Student: The target is the PadR N-terminal domain-containing transcription regulator from Caldisericum exile: MGGIFDFCDKKKNFFVASVFGARQFITFYILHLVHEKPLYGEAISKKVTELLSNLWQPSPGFMYPILKRLESHGLIKGKWDYSEAHPRYIYEITEKGKAEYFKYKEVFETKLDELIQVLENVKKEVFNK

The starting minibinder is: PSEEDREVKELKPAAERGIVLSLRELREAKKAGDPEKAREALTKLAIFVAFYFDALEYLESRQ

Predicted structure:
């Protein structure tokens, strides 16, 4: 996992380097959400919280750097949307962002499939099921 | 402690709960004979396991 999904100054253990970390996966999931439709930041945060079964709500201090990094790399762009009573900053995916999304969709799917297979093997070998 | 330190300290126990929840969902899906729900539960389990180890490594590196 490289490029936009690298977070500097983080020493990764073998597991994270072989699968993914929280910031890496949430970065990808944000691209997925914005690929589906334009979203404002609070809606993105809510959908991330729902993905995590409402067990953890990332703070603005966690989410904003990810959104800024995506924007600074040209993968998403924001603009003010005045169509509602309160203006909101709407993020939408760029053409570069679509290309990166589809590239890393396969990478994350592969990593998830490999981890799922390891878990299945452990269950079969240890618990005979 | 930094904002990130506090955030990750909350992530670790949330991921632990997510693992337990996902395992329960997997057991229920297998009992119901629902392979699609079983795959969904395994996916959530994998995500929470990854988040758990990521949080653990971050917190240990800060000690």
């Amino acid at each position: 996992m490289g490029g936009i999904f690298d977070f500097c100054d983080k020493k990764k253990n073998f597991f994270v380097a072989s699968v993914f970390g929280a910031r890496q996966f949430i970065t990808f999931y944000i691209l997925h959400l914005v690929h589906e439709k334009p979203l404002y930041g609070e809606a993105i945060s809510k959908k991330v919280t729902e993905l995590l079964s409402n067990l953890w709500q990332p703070s603005p201090g966690f989410m904003y750097p990810i959104l800024k990094r995506l924007e600074s790399h040209g993968l998403i762009k924001g603009k003010w949307d005045y169509s509602e009573a309160h203006p909101r900053y709407i993020y939408e995916i760029t053409e570069k962002g679509k290309a990166e999304y589809f590239k890393y969709k396969e990478v994350f799917e592969t990593k998830l499939d490999e981890l799922i297979q390891v878990l299945e093997n452990v269950k079969k070998e240890v618990f005979n099921k | 402690p930094s904002e990130e330190d506090r955030e990750v300290k909350e992530l670790k126990p949330a991921a632990e709960r997510g693992i337990v929840l996902s395992l329960r969902e997997l057991r229920e899906a297998k009992k119901a004979g629902d392979p699609e729900k079983a795959r969904e539960a395994l996916t959530k389990l994998a995500i929470f396991v990854a988040f758990y180890f990521d949080a653990l490594e971050y917190l240990e590196s800060r000690q």

All structures and binding effects here are computed predictions, presumably reasonable guesses but not measurements.

Rank the binder with Ala14 to Gly, Arg17 to Met and Val49 to Tyr against the starting template: which is predicted to bind more strongly?

Tutor: The template, by far. Its Ala14 and Arg17, on the first helix, lie against the target's Leu55, with Ala14 also meeting Trp56. Val49, on the second helix, grazes the target's Phe15. The variant has no reliable placement. Glycine may loosen the helix and tyrosine may crowd the interface, but their effects can't be separated.

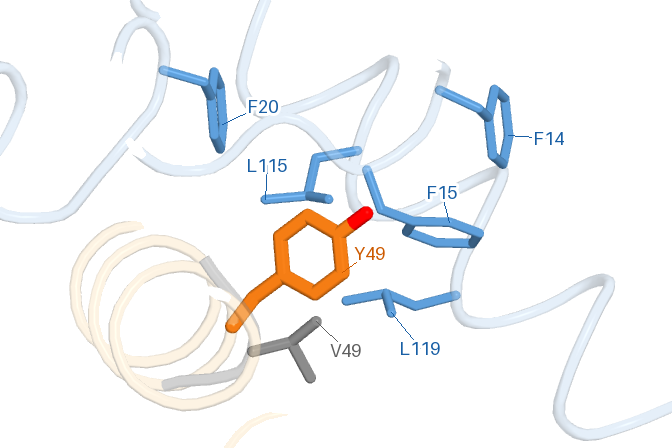
Val49 to Tyr near target Phe15, Phe20 and Leu119, with the old side chain gray, the new one orange and target residues blue. Each close-up shows one of several predicted models, with close polar atoms joined by dashes; the text counts only contacts that most of the models share.

Student: If we swap in Glu7 to Arg, Leu21 to Tyr and Asp54 to Glu, does the modelled hold change?

Tutor: Yes, it is predicted to weaken. Glu7 hydrogen-bonds to the target's Ser59, Leu21 brushes its Ser53 and Leu55, and Asp54 bonds to the backbone of its Ala22. The variant's position is uncertain. All the replacements are larger and one reverses a charge, so poor fit is plausible.

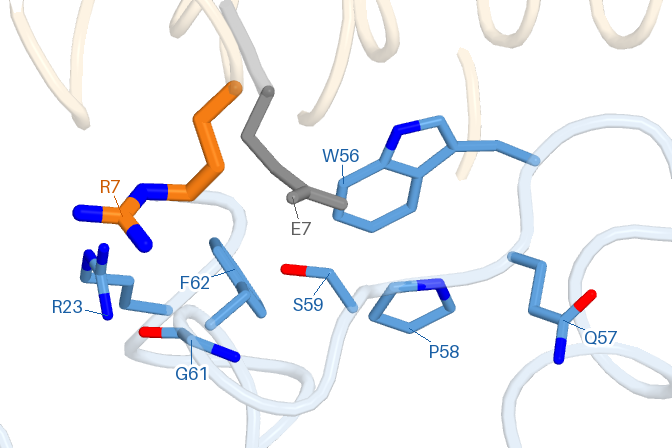
Glu7 to Arg near target Trp56, Ser59 and Phe62, with the variant overlaid on the earlier pose.

Student: Might Leu11 to Glu, Leu45 to Met and Val49 to Thr make this a weaker binder?

Tutor: Yes, much weaker in the prediction, with no settled pose. Leu11 rests on the target's Trp56 and Leu45 on its Leu119. Putting a charge against the tryptophan's nonpolar surface could be costly, though this round doesn't isolate that.

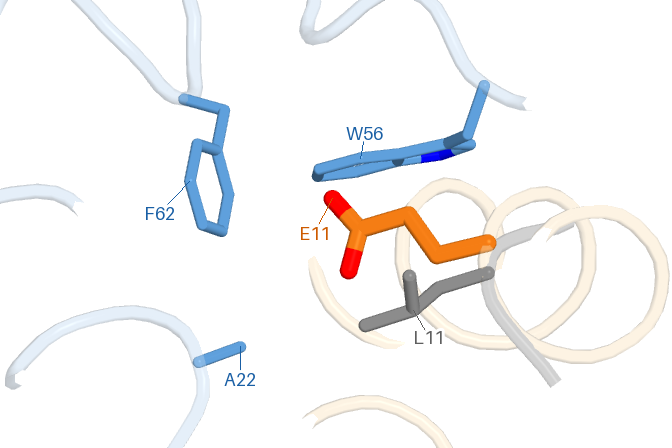
Leu11 to Glu near target Ala22, Trp56 and Phe62, with the variant overlaid on the earlier pose.

Student: Does Lys9 to Ala reduce the predicted affinity?

Tutor: No, it stays about the same. Neither residue at this first-helix position keeps contact with the target, so there is presumably little to lose. We keep the template.

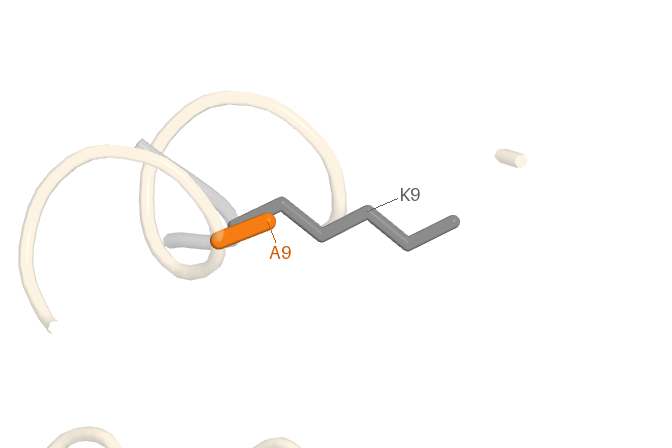
Lys9 to Ala, with no target residue near enough to draw.

Student: Is predicted binding enhanced by Phe53 to Tyr?

Tutor: No, it is essentially unaltered, and Phe53 stays. That ring rests against the target's Phe15, whereas tyrosine finds no lasting partner. Elsewhere, the binder's Glu3 gains a hydrogen bond to target Ser59 and its Glu57 stops packing on target Asn13. The ring contact seems dispensable, or its loss is offset.

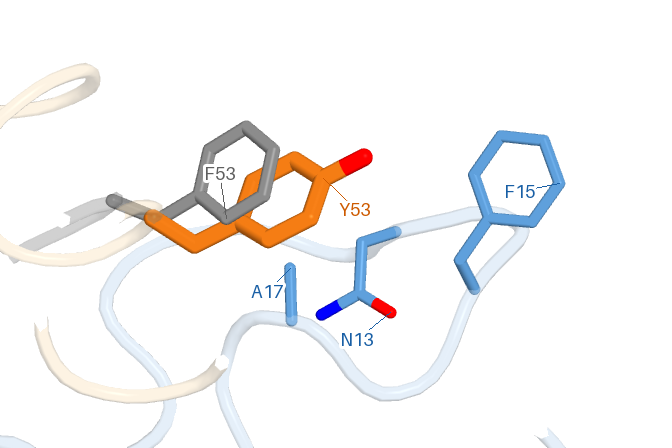
Phe53 to Tyr near target Asn13, Phe15 and Ala17.

Student: Which should bind more strongly, the template or a variant with Gly18 to Arg, Phe53 to Gln and Asp54 to Ala?

Tutor: The template, by a wide predicted margin; the variant can't be placed with confidence. Gly18 sits close to the target's Leu55, where arginine may lack room. The other mutations remove the ring beside target Phe15 and the carboxylate beside target Ala22. Any of them could contribute.

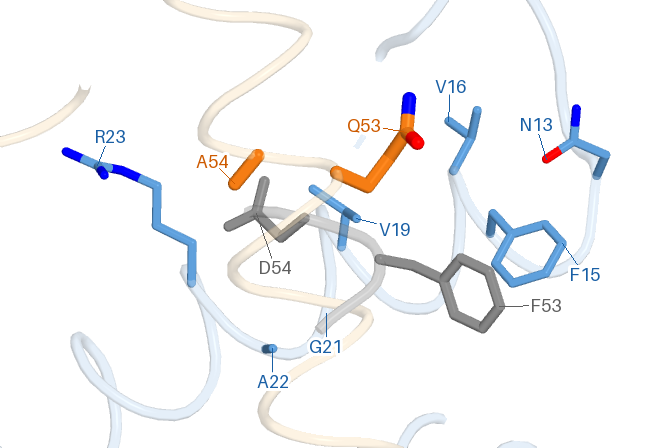
Asp54 to Ala and Phe53 to Gln near target Phe15, Gly21 and Ala22.

Student: With Val49 to Lys, does the binder hold on any differently?

Tutor: Yes, its predicted hold weakens and its pose becomes uncertain. Valine only skims the target's Phe15, but this mutation comes alone, so the position matters. A long, charged side chain probably suits these nonpolar surroundings poorly.

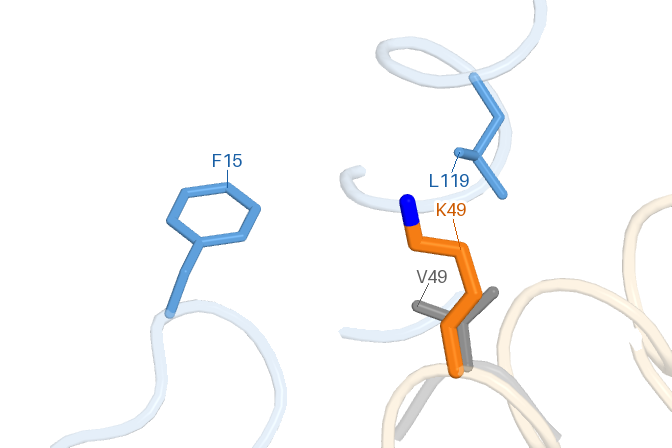
Val49 to Lys near target Phe15 and Leu119.

Student: I wonder whether Glu3 to Gln, Glu7 to Asp and Glu60 to Arg make a weaker binder.

Tutor: A stronger one, by prediction, and this becomes the template. Glu3 had no steady partner, while Gln3 hydrogen-bonds to the target's Ser59 and packs on Ser59 and Gly61. The shorter Asp7 keeps the bonds to Ser59 and the contact with target Phe62, and trades packing on target Trp56 for a backbone hydrogen bond. Position 60 stays out of contact. A better polar fit around Ser59 may help, but the credit belongs to the set.

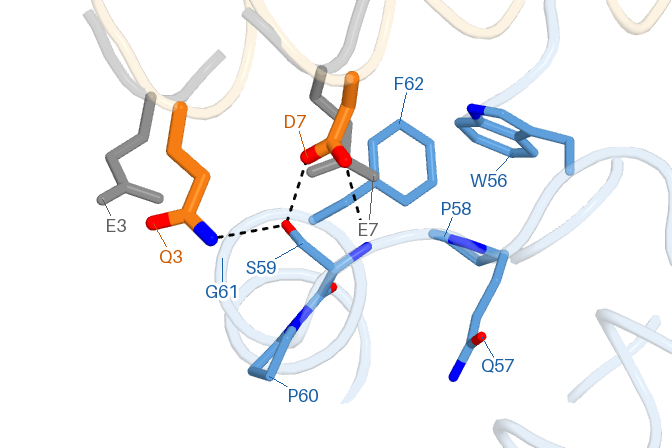
Glu7 to Asp and Glu3 to Gln near target Trp56, Ser59, Gly61 and Phe62.

Student: Do Glu10 to Leu, Phe48 to Ser and Arg60 to Gln reduce affinity?

Tutor: Yes, the computed affinity falls. Position 10 brushes the target's Trp56 either way, and position 60 remains unengaged. The clearest change is that Phe48 lies against target Leu52, which serine hardly reaches. Lost hydrophobic packing is the likeliest cause, though it isn't tested alone.

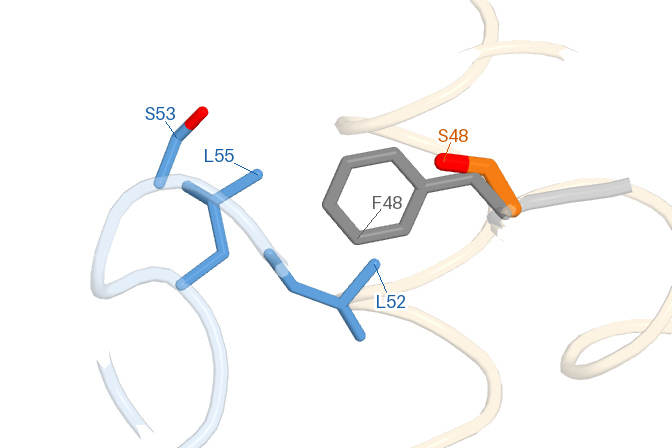
Phe48 to Ser near target Leu52, Ser53 and Leu55.

Student: Does Asp54 to Asn enhance binding?

Tutor: No, predicted binding is much the same, so Asp54 stays. The similarly sized asparagine gives up the bond to the target's Ala22 backbone and nestles against its Phe20 and Gly21. The binder's Gln3 and Asp7 also lose some hydrogen bonds. A negative charge at 54 appears unnecessary.

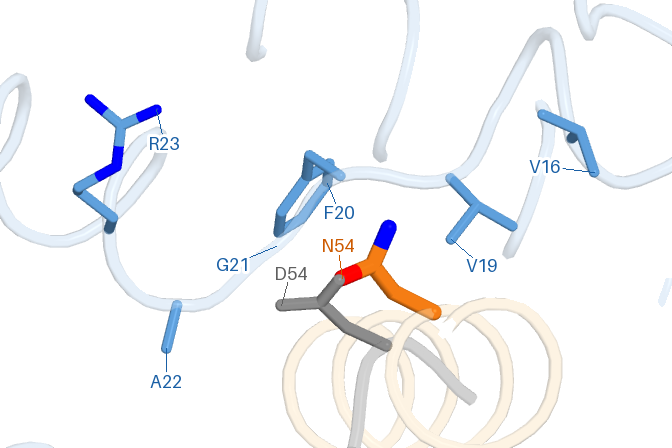
Asp54 to Asn near target Phe20, Gly21 and Ala22.

Student: How does a variant with Leu11 to Val, Ala50 to Tyr and Phe53 to Tyr rank against the template?

Tutor: Its predicted binding is far weaker, with no dependable pose. Tyr53 was tolerated alone, which points toward the others. Ala50 sits against the target's Phe20, where a large ring could clash, and valine may fall short of the target's Trp56.

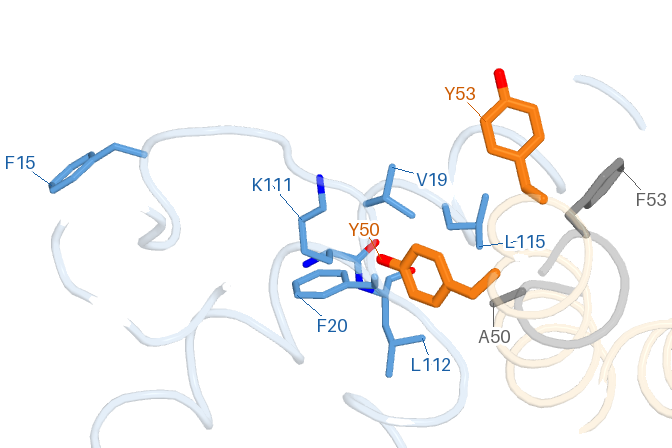
Ala50 to Tyr and Phe53 to Tyr near target Phe15, Phe20 and Leu115.

Student: If we swap in Leu11 to Ile, does the grip change?

Tutor: Yes, the modelled grip improves, and Ile11 joins the template. Isoleucine keeps the contact with target Trp56 and adds target Ala22. The binder's Glu10 gains a hydrogen bond to Trp56, and its Phe51 and Asp54 add packing on target Gly21 and Phe20, respectively. Some polar links go, including binder Glu4's salt bridge to target Arg23. Leucine's bulk with different branching seems to fit this spot better.

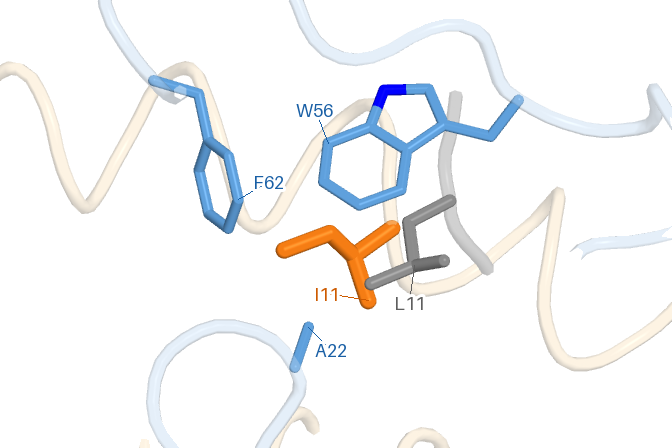
Leu11 to Ile near target Ala22, Trp56 and Phe62.

Student: Would Gln3 to Phe make it a weaker binder?

Tutor: Yes, it is predicted to be weaker. Both residues touch the target's Gly61, so the ring finds no new partner. Other contacts shift, with binder Ile11 leaving target Ala22 and binder Phe51 leaving target Phe20. The ring may nudge the whole binder, but the local contacts don't explain the loss.

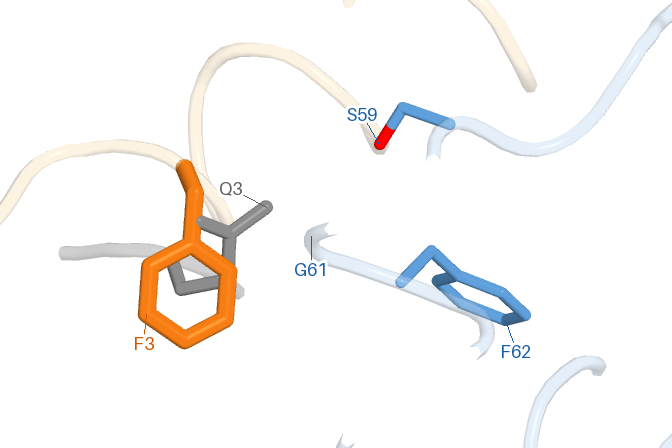
Gln3 to Phe near target Ser59, Gly61 and Phe62.

Student: Does Phe51 to Leu lower the affinity?

Tutor: Yes, predicted affinity drops sharply, and no convincing pose remains. From the second helix, Phe51 reaches the target's Phe20, Gly21, Ala22, Phe25 and Leu52. Leucine is also hydrophobic, so this pocket probably needs the size and flat shape of the ring.

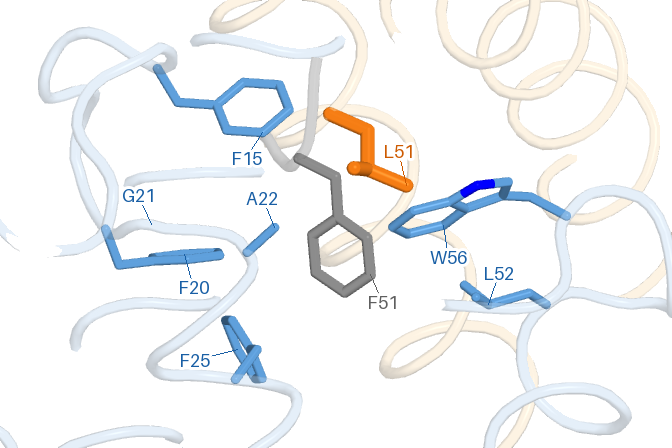
Phe51 to Leu among target Phe20, Ala22, Phe25 and Leu52.

Student: Is binding enhanced by Lys44 to Tyr?

Tutor: No, it is greatly diminished in the prediction. Lysine hydrogen-bonds to the target's Ser53, while tyrosine bonds to the backbone of target Leu51. The binder's Arg17 loses target Leu55 and its Ala46 loses target Ile116, although polar contacts appear along the first helix. The stiff ring may shift the binder at the expense of packing.

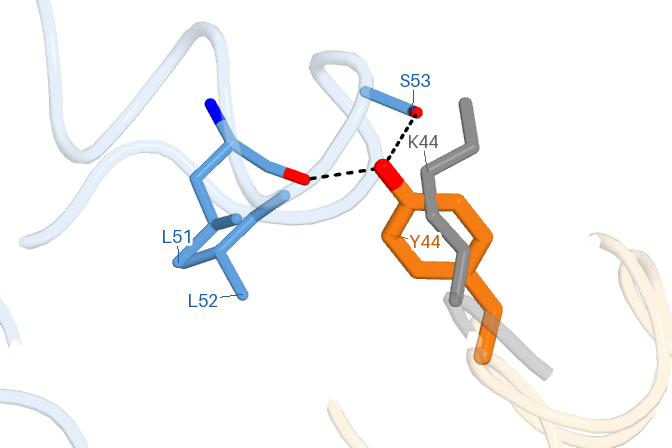
Lys44 to Tyr near target Leu51, Leu52 and Ser53.

Student: Rank Leu45 to Gln against the template: which binds more strongly?

Tutor: The variant is predicted to, and it becomes the template. Leucine leans on the target's Leu119, which glutamine only grazes, while binder Leu42 gains contact with target Glu120. Perhaps a polar residue here lets the helix settle better, but the contacts don't fully account for the gain.

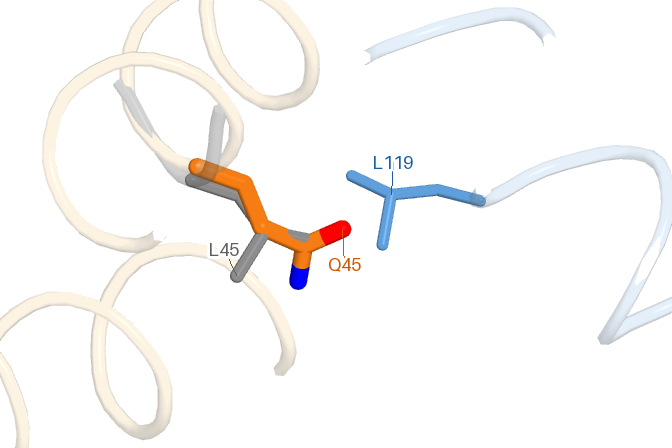
Leu45 to Gln beside target Leu119.

Student: With Glu57 to Asp, does the binder hold on differently?

Tutor: Not really; the predicted hold is about the same, and Glu57 stays. In this template it has no steady contact, whereas aspartate touches the target's Lys12 and Val16 and forms a salt bridge with Lys12. That brings no clear benefit, possibly because water competes for both charges.

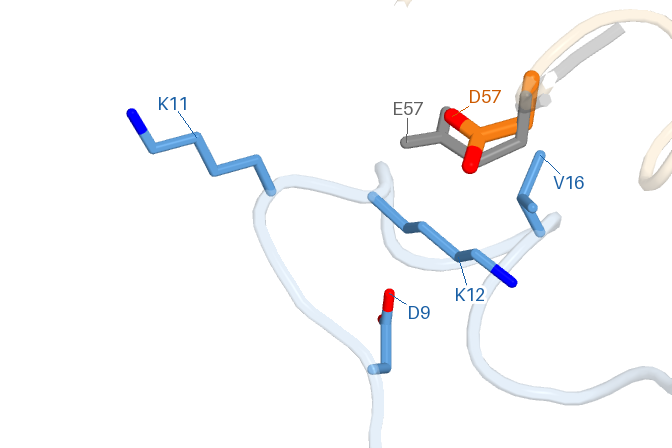
Glu57 to Asp near target Lys12 and Val16.

Student: Which design is best overall?

Tutor: The one carrying Gln3, Asp7, Ile11, Gln45 and Arg60. It ranks far above the start in predicted binding, with a confidently modelled interface: PSQEDRDVKEIKPAAERGIVLSLRELREAKKAGDPEKAREALTKQAIFVAFYFDALEYLRSRQ

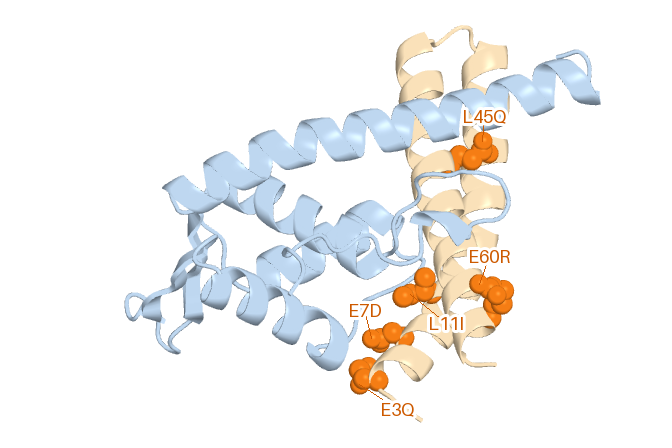
The final complex, with the target pale blue, the binder pale orange and side chains that differ from the start as orange spheres.

Student: So what does this target want from a binder?

Tutor: The predictions favor a hydrophobic center on the second helix, with Phe51 in the pocket between the target's Phe20, Phe25 and Leu52. Around it, binder Phe48 covers target Leu52 and Leu55, Ile47 meets target Phe25, and the small Ala46 and Ala50 lie against target Leu115 and Phe20. Lys44 supplies a hydrogen bond to target Ser53.

On the first helix, they favor Ile11 between the target's Ala22 and Trp56, with Ala14 and Arg17 along its Leu55. Polar Gln3 and Asp7 suit the area near target Gly61 and Phe62, although they arrived together with Arg60. Glutamine is preferred to leucine at binder position 45, while positions 9, 53, 54 and 57 tolerate the modest single mutations tried.

The clearest things to avoid are leucine at 51, tyrosine at 44, lysine at 49 and phenylalanine at 3. Combined mutations also cast doubt on a charge at 11, a small residue at 48, and bulk at 18 or 50.